# Editing a minibinder against a Bacteroidota protein

The target is a Bacteroidota protein annotated as "cytochrome oxidase subunit II transmembrane region profile domain-containing protein", and the sequence here may be one domain of it. The site spans helices, strands and loops, mixing many acidic side chains with several aromatic ones.

Target sequence: MEFIFRASPAILYSFLTTPSTLIRWFCDEVDIENDVYTFSWDGAEEVAELIDDIEEERLKFQWEDADDNEYLEYKMYKSDVTNETVLEIIDWCDDDEAEEQKDLWETQINKLRIECGG

Starting binder, 67 residues: QHIINTPEEAQAKLDGYTAAHAFYRREYEAAGYDDKAILRILWSLQRRIRRMRQMLFIHRIQAKEQQ

Here is the predicted structure of the unmutated complex.
Amino acid sequence: MEFIFRASPAILYSFLTTPSTLIRWFCDEVDIENDVYTFSWDGAEEVAELIDDIEEERLKFQWEDADDNEYLEYKMYKSDVTNETVLEIIDWCDDDEAEEQKDLWETQINKLRIECGG
Amino acid sequence: QHIINTPEEAQAKLDGYTAAHAFYRREYEAAGYDDKAILRILWSLQRRIRRMRQMLFIHRIQAKEQQ
Repeated sequence: MEFIFRASPAILYSFLTTPSTLIRWFCDEVDIENDVYTFSWDGAEEVAELIDDIEEERLKFQWEDADDNEYLEYKMYKSDVTNETVLEIIDWCDDDEAEEQKDLWETQINKLRIECGG
Repeated sequence: QHIINTPEEAQAKLDGYTAAHAFYRREYEAAGYDDKAILRILWSLQRRIRRMRQMLFIHRIQAKEQQ
């Protein structure tokens, strides 16, 4: 899935990795210890390791105890034609989940866009 | 086929997925599987649980939208 932002890749990178910003659009709480993110929704924790981190370009979170292809990946680049940033989101799911996952990401990204200024 | 979960629908799905997860976890434990194997077997169900919790989070912060 791809989404358009007016915010820079640097700003997006910050909003995707920093606890103080993540809690504004993604989760109730998050703790980071040595690249291990513990996200929390209503007291329920989900753990992921940040296994690929290229500042302003690429982030990859591997969910704990999932298969290697069960990850959440972000790719960021600025369009040379417009003053806009493209955020590509790769989030694995079964085919019968695809509609709900798309709805979730569109809703989350709408909030992220508001919080980061476009 | 427009699928949008209301808070009530997301909660109902979360409750159902959570009950199924607890049931199958007990079945696999009784069958002798260790915790890590069980988590891997049930990961697709855990992913569905996480998505419903994420949807409920968004609904909570949208309900508090002000300023």

Every structure here is predicted, and every binding outcome is inferred from those predictions rather than measured. Each design is made from the best one so far, the incumbent, and compared with it. Edits always refer to binder residues.

## Design 1: K36E

K36E is predicted to be neutral. The charge reversal, in the binder's second helix, removes a salt bridge to target D65 and leaves no lasting contact, so that bridge appears dispensable. The starting binder remains the incumbent.

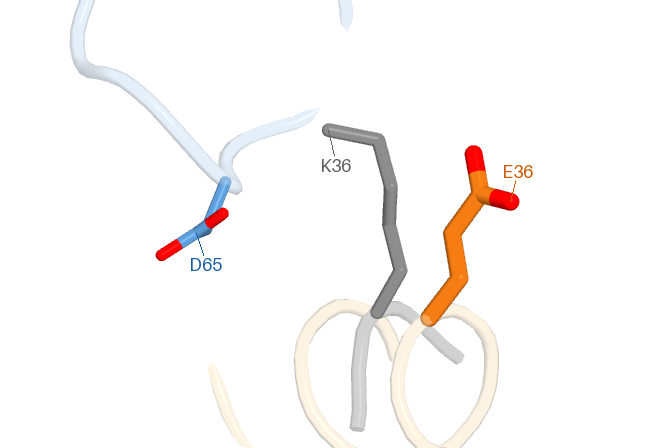
K36E beside target D65, with the old side chain in gray, the new one in orange and the target in blue. Here and below, any dashes link polar atoms that lie close in one sampled model; a bond that most other predictions lack is treated as absent in the text.

## Design 2: M55V+F57N+R60K

Predicted affinity is about the same with M55V+F57N+R60K, and the incumbent stays. Along the second helix, valine loses methionine's contact with target E100 and only grazes L104. Binder F57 lies against target W25, F26, C27, D28 and W41, whereas asparagine keeps only W41. Lysine preserves arginine's salt bridge to target D28 and adds one to D42, which may offset the lost packing.

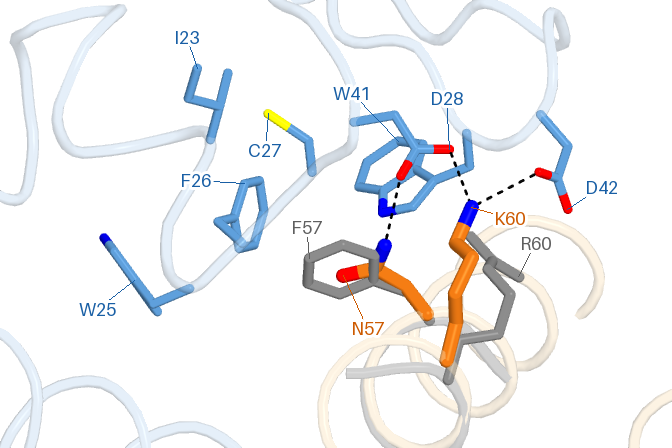
F57N and R60K with target W25, F26, C27, D28, W41 and D42.

## Design 3: F57I

F57I is predicted to be deleterious and is dropped. Isoleucine still meets target W41 but loses the stretch from W25 to D28. Hydrophobicity alone seems insufficient, as a short, branched side chain covers less of this surface than a flat ring.

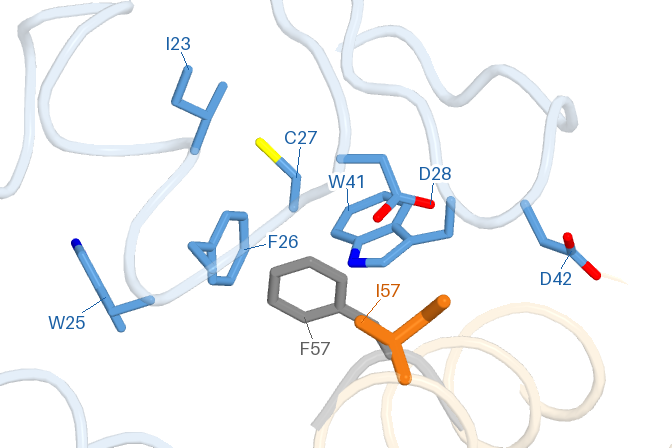
F57I with target W25, F26, C27, D28 and W41.

## Design 4: R47Q+F57Y

R47Q+F57Y is expected to bind about as well as the incumbent, which stays. In the second helix, glutamine gives up salt bridges to target E70, D94 and E97. Tyrosine retains phenylalanine's contacts and adds a hydrogen bond to the backbone of target I23. A loss and a gain may cancel, or both may be small.

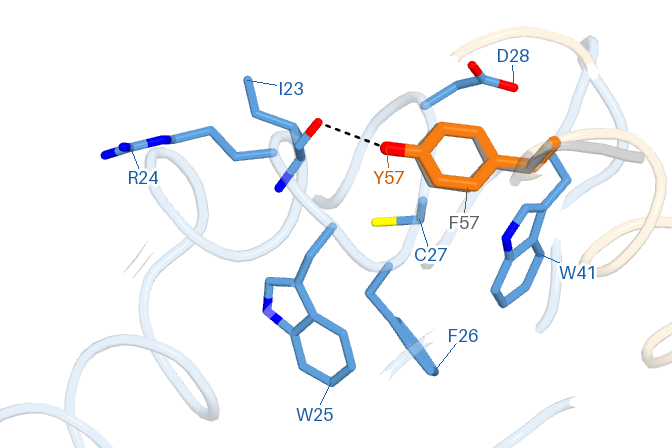
F57Y with target I23, W25, F26, C27, D28 and W41.

## Design 5: K36R+R47I+R48H

With K36R+R47I+R48H, predicted affinity is lower, and none is kept. The modelled complex is too uncertain for new contacts to be read. In the incumbent, binder R47 and R48 together form salt bridges to target E70, D94, D96 and E97. Removing both charges is a plausible cause, though the edits are not separated.

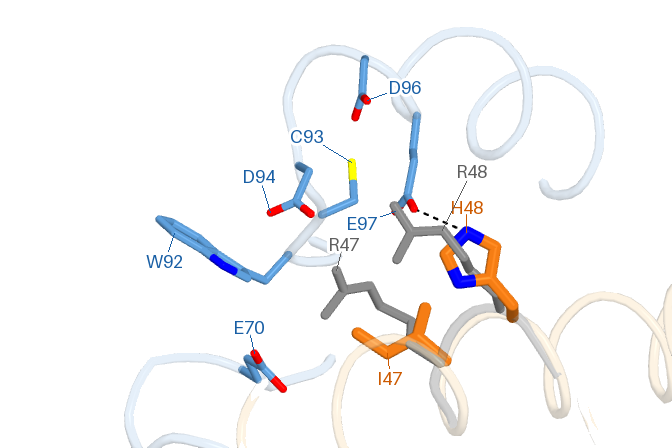
R47I and R48H with target E70, D94, D96 and E97.

## Design 6: D34E+R51M

D34E+R51M is predicted to bind better and becomes the incumbent. Binder position 34, in a loop, makes no stable target contact before or after. In the second helix, methionine rests against target E100 and Q101, giving up arginine's salt bridges to E97 and E100 and its contact with L104. Elsewhere, binder W43 shifts its contacts and S44 gains a hydrogen bond to target D94. These changes do not clearly explain the gain.

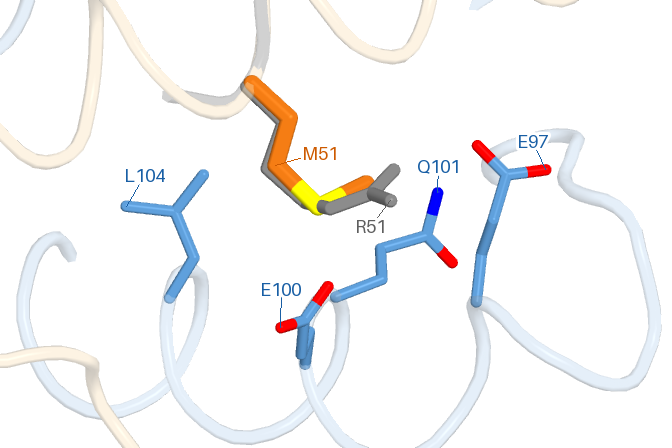
R51M with target E97, E100, Q101 and L104.

## Design 7: I3Q+Q54F+I58V

I3Q+Q54F+I58V is expected to be a weaker binder and is set aside. In the binder's N-terminal loop, position 3 loses its packing and backbone hydrogen bond with target D103, and binder I4 loses its own backbone bond there. In the second helix, phenylalanine adds target F26 and Q108 to glutamine's contacts with W41 and L104, while valine keeps Q108. The loosened loop may outweigh that added contact.

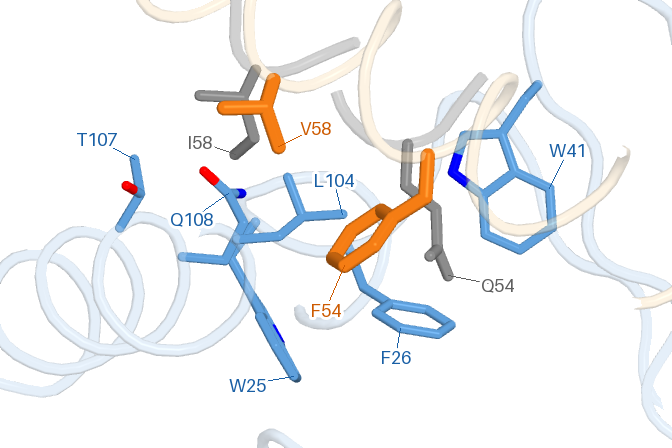
Q54F and I58V with target F26, W41, L104 and Q108.

## Design 8: E27I+M51R

E27I+M51R leaves predicted affinity essentially unchanged, so the incumbent keeps M51. Binder position 27, in the first helix, has no persistent target contact either way. The restored arginine regains its salt bridges to target E97 and E100, while binder I4 and S44 lose their hydrogen bonds. This result cautions against crediting methionine alone for design 6.

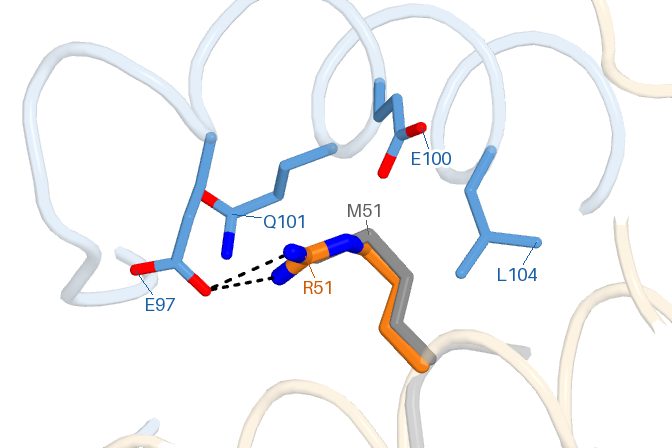
M51R with target E97, E100, Q101 and L104.

## Design 9: N5Y

N5Y is predicted to be neutral and is not adopted. Tyrosine preserves this loop position's hydrogen bond to target E100 and also leans against that residue, but binder K13 loses its salt bridge to it. The exchange appears roughly even.

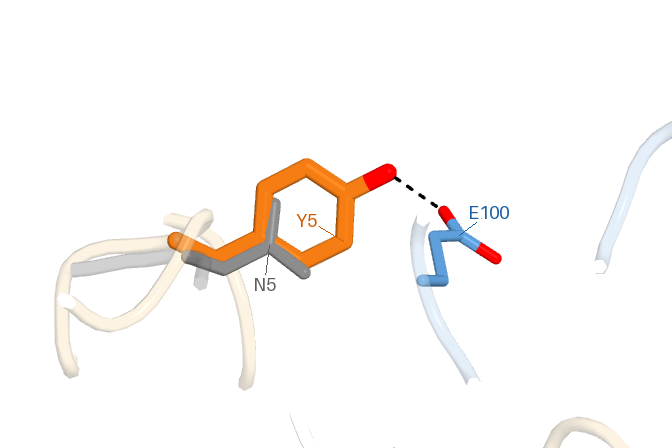
N5Y with target E100.

## Design 10: I3R+Q54F

I3R+Q54F is predicted to bind far worse and is discarded. Despite its complementary charge, arginine hardly reaches target D103, and the hydrogen bonds from binder positions 3, 4 and 5 disappear. Phenylalanine again adds target F26 and Q108. As in design 7, a disturbed loop accompanies a ring at position 54, so either could be responsible.

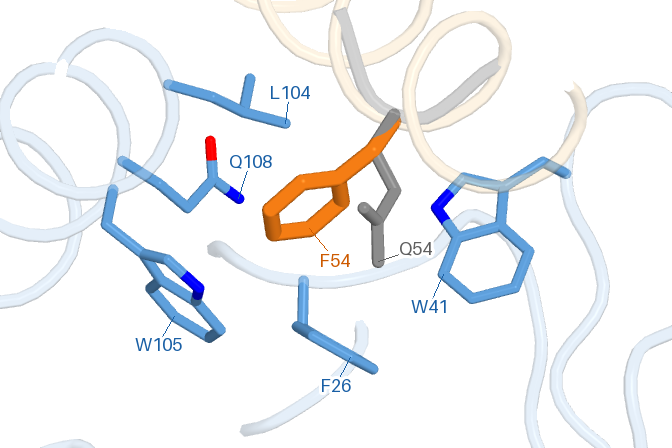
Q54F with target F26, W41, L104 and Q108.

## Design 11: Q54R

Predicted affinity holds level with Q54R, and the incumbent stays. Arginine keeps target W41 and L104, reaches F26 and W105, and forms a hydrogen bond to Q108. A long, flexible side chain seems to fit here, but more contacts need not mean higher predicted affinity.

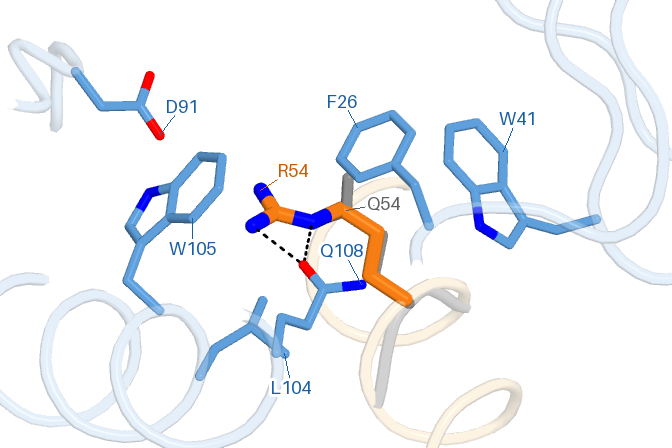
Q54R with target F26, W41, L104, W105 and Q108.

## Design 12: R53V

R53V is predicted to be deleterious, so arginine stays. From the second helix it lies along target W41 and A44, while valine reaches only W41. Binder S44 also loses its hydrogen bond to target D94. Since this arginine makes no salt bridge, its length may be what matters.

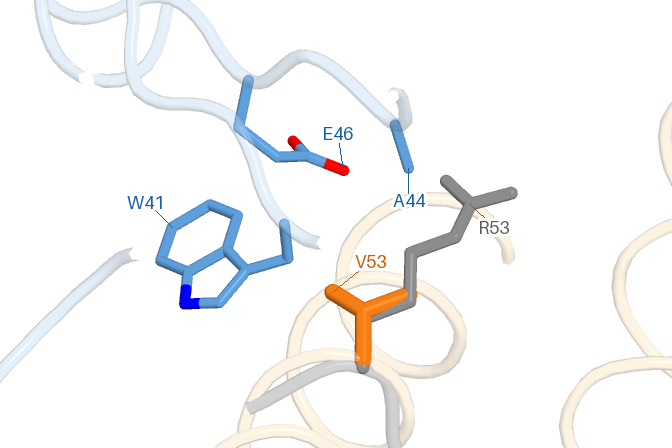
R53V with target W41, A44 and E46.

## Design 13: I3L

I3L is expected to give a stronger binder and is carried forward. Isoleucine contacts only target D103. Leucine gives up the backbone hydrogen bond there but spreads across D103, L104 and T107. Moving the branch point away from the backbone probably lets this loop residue sit more snugly on the target helix.

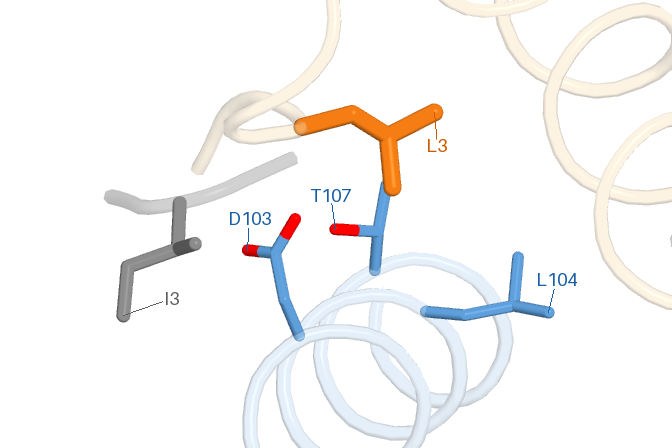
I3L with target D103, L104 and T107, the old binder laid onto the new pose.

## Design 14: M51L+M52K

Predicted affinity is lower for M51L+M52K, and both are dropped. Leucine keeps target E100 and Q101 and adds L104, while lysine turns a glancing contact with E100 into a salt bridge. However, binder N5 loses its hydrogen bond to target E100, and binder M55 loses target L104. The new side chains may be competing with existing ones for the same partners.

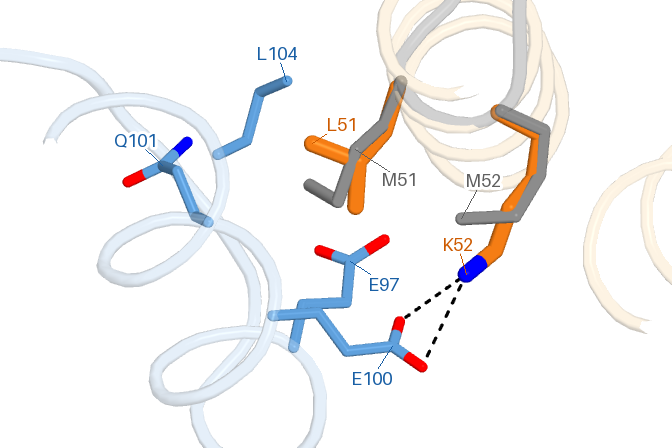
M51L and M52K with target E97, E100, Q101 and L104.

## Design 15: I4K

I4K is predicted to be neutral, leaving the incumbent in place. In the N-terminal loop, lysine forms a salt bridge to target E99 and still touches D103. It gives up isoleucine's packing against target E99 and E100 and the backbone hydrogen bond to D103, apparently a balanced trade.

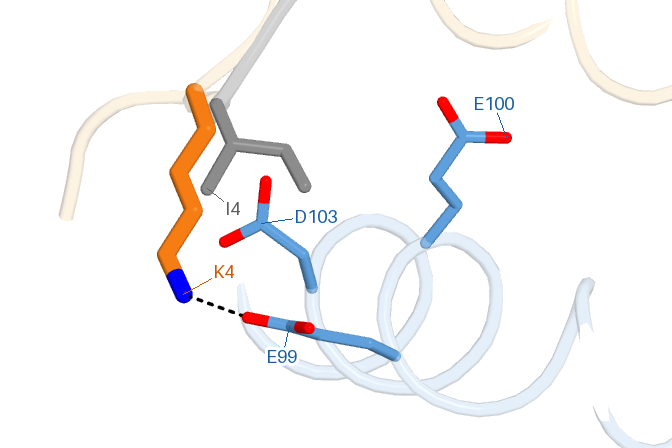
I4K with target E99, E100 and D103.

## Design 16: W43R+F57H

W43R+F57H is predicted to bind worse and is not kept. Binder W43, in the second helix, rests on target D65, A66 and D67. Arginine loses D65 but adds a salt bridge to D67. Histidine keeps target C27 and W41 and hydrogen bonds to D28, but loses W25 and F26. That reduced coverage recalls F57I and may be the cause.

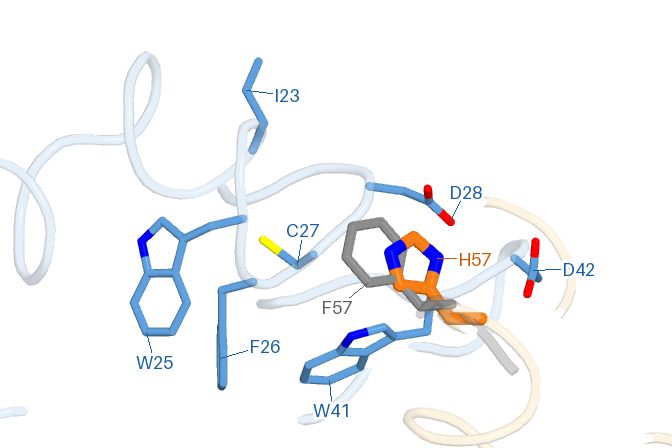
F57H with target W25, F26, C27, D28 and W41.

## Design 17: I4K+W43R+I58M

I4K+W43R+I58M is predicted to be beneficial and becomes the incumbent. Lysine pairs with target E99, this time keeping the backbone hydrogen bond to D103. Arginine retains target D65 and A66 and forms a salt bridge to D67. Methionine keeps isoleucine's contacts with target T107 and Q108 and extends to K111.

I4K was neutral alone and W43R appeared in a design predicted to be weaker, which makes I58M a tempting explanation. No design isolates it, however, so the credit belongs to the combination.

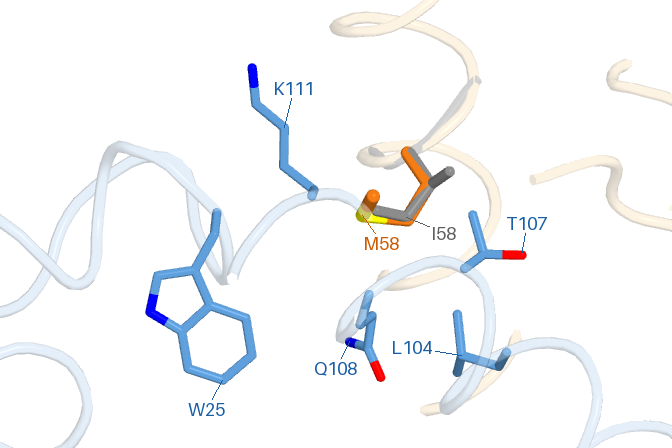
I58M with target T107, Q108 and K111.

## Design 18: Q1Y+Q54Y+F57N

Predicted affinity is far lower with Q1Y+Q54Y+F57N, and the incumbent stands. At the binder's N-terminus, Y1 settles against target T107 and N110, which glutamine only brushed. Binder Y54 gains target F26 and Q108 but loses L104. Binder N57 keeps target W41 and bonds to the backbone of F26, but gives up phenylalanine's broad coverage. Binder N5 and K13 also lose their links to target E100. Because F57N was tolerated within design 2, it may not explain the drop alone.

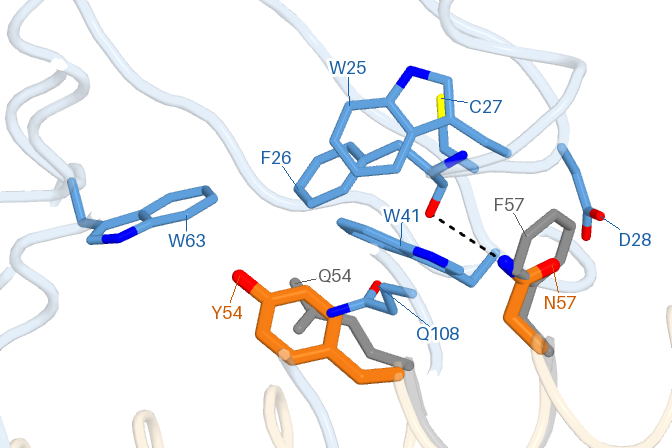
F57N and Q54Y with target W25, F26, C27, D28, W41 and Q108.

## The resulting binder

The best design overall is design 17, which carries I3L+I4K+D34E+W43R+R51M+I58M and is predicted to bind far better than the start. Its interface is modelled with confidence.

Final sequence: QHLKNTPEEAQAKLDGYTAAHAFYRREYEAAGYEDKAILRILRSLQRRIRMMRQMLFMHRIQAKEQQ

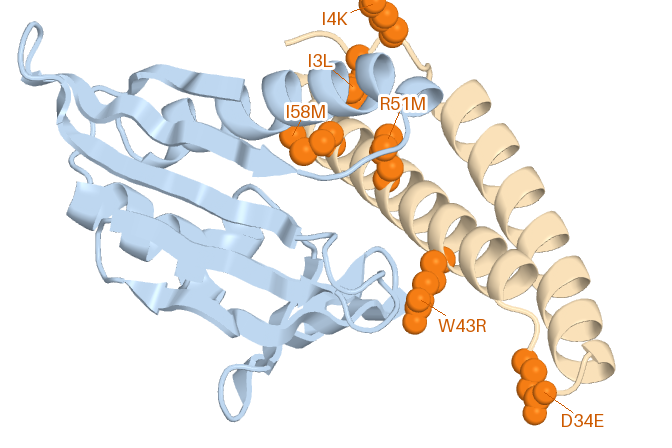
The whole final complex, with the target in pale blue, the binder in pale orange and side chains that differ from the start as orange spheres.

## What this target wants from a binder

The predictions favor a second helix that presents positive charges to the target's acidic surface. Binder R43 pairs with target D67, binder R47 and R48 with target E70, D94, D96 and E97, binder R50 with target E46, and binder R60 with target D28. Not every salt bridge matters, and those from binder positions 36 and 51 appear optional.

On the same helix, they favor a long side chain at position 53 and a broad ring at 57, phenylalanine or possibly tyrosine, over target W25 to D28 and W41. Glutamine or arginine suits binder position 54, and methionine at 58 belongs to the best combination. In the N-terminal loop, they favor leucine at 3 against target D103, L104 and T107, with the neighbouring hydrogen bonds intact.

The predictions argue against short, branched replacements at binder positions 53 and 57. With less certainty, since these edits came in groups, they also disfavor polar residues at 3, aromatic rings at 54, M51L together with M52K, and removing the charges at 47 and 48 at once.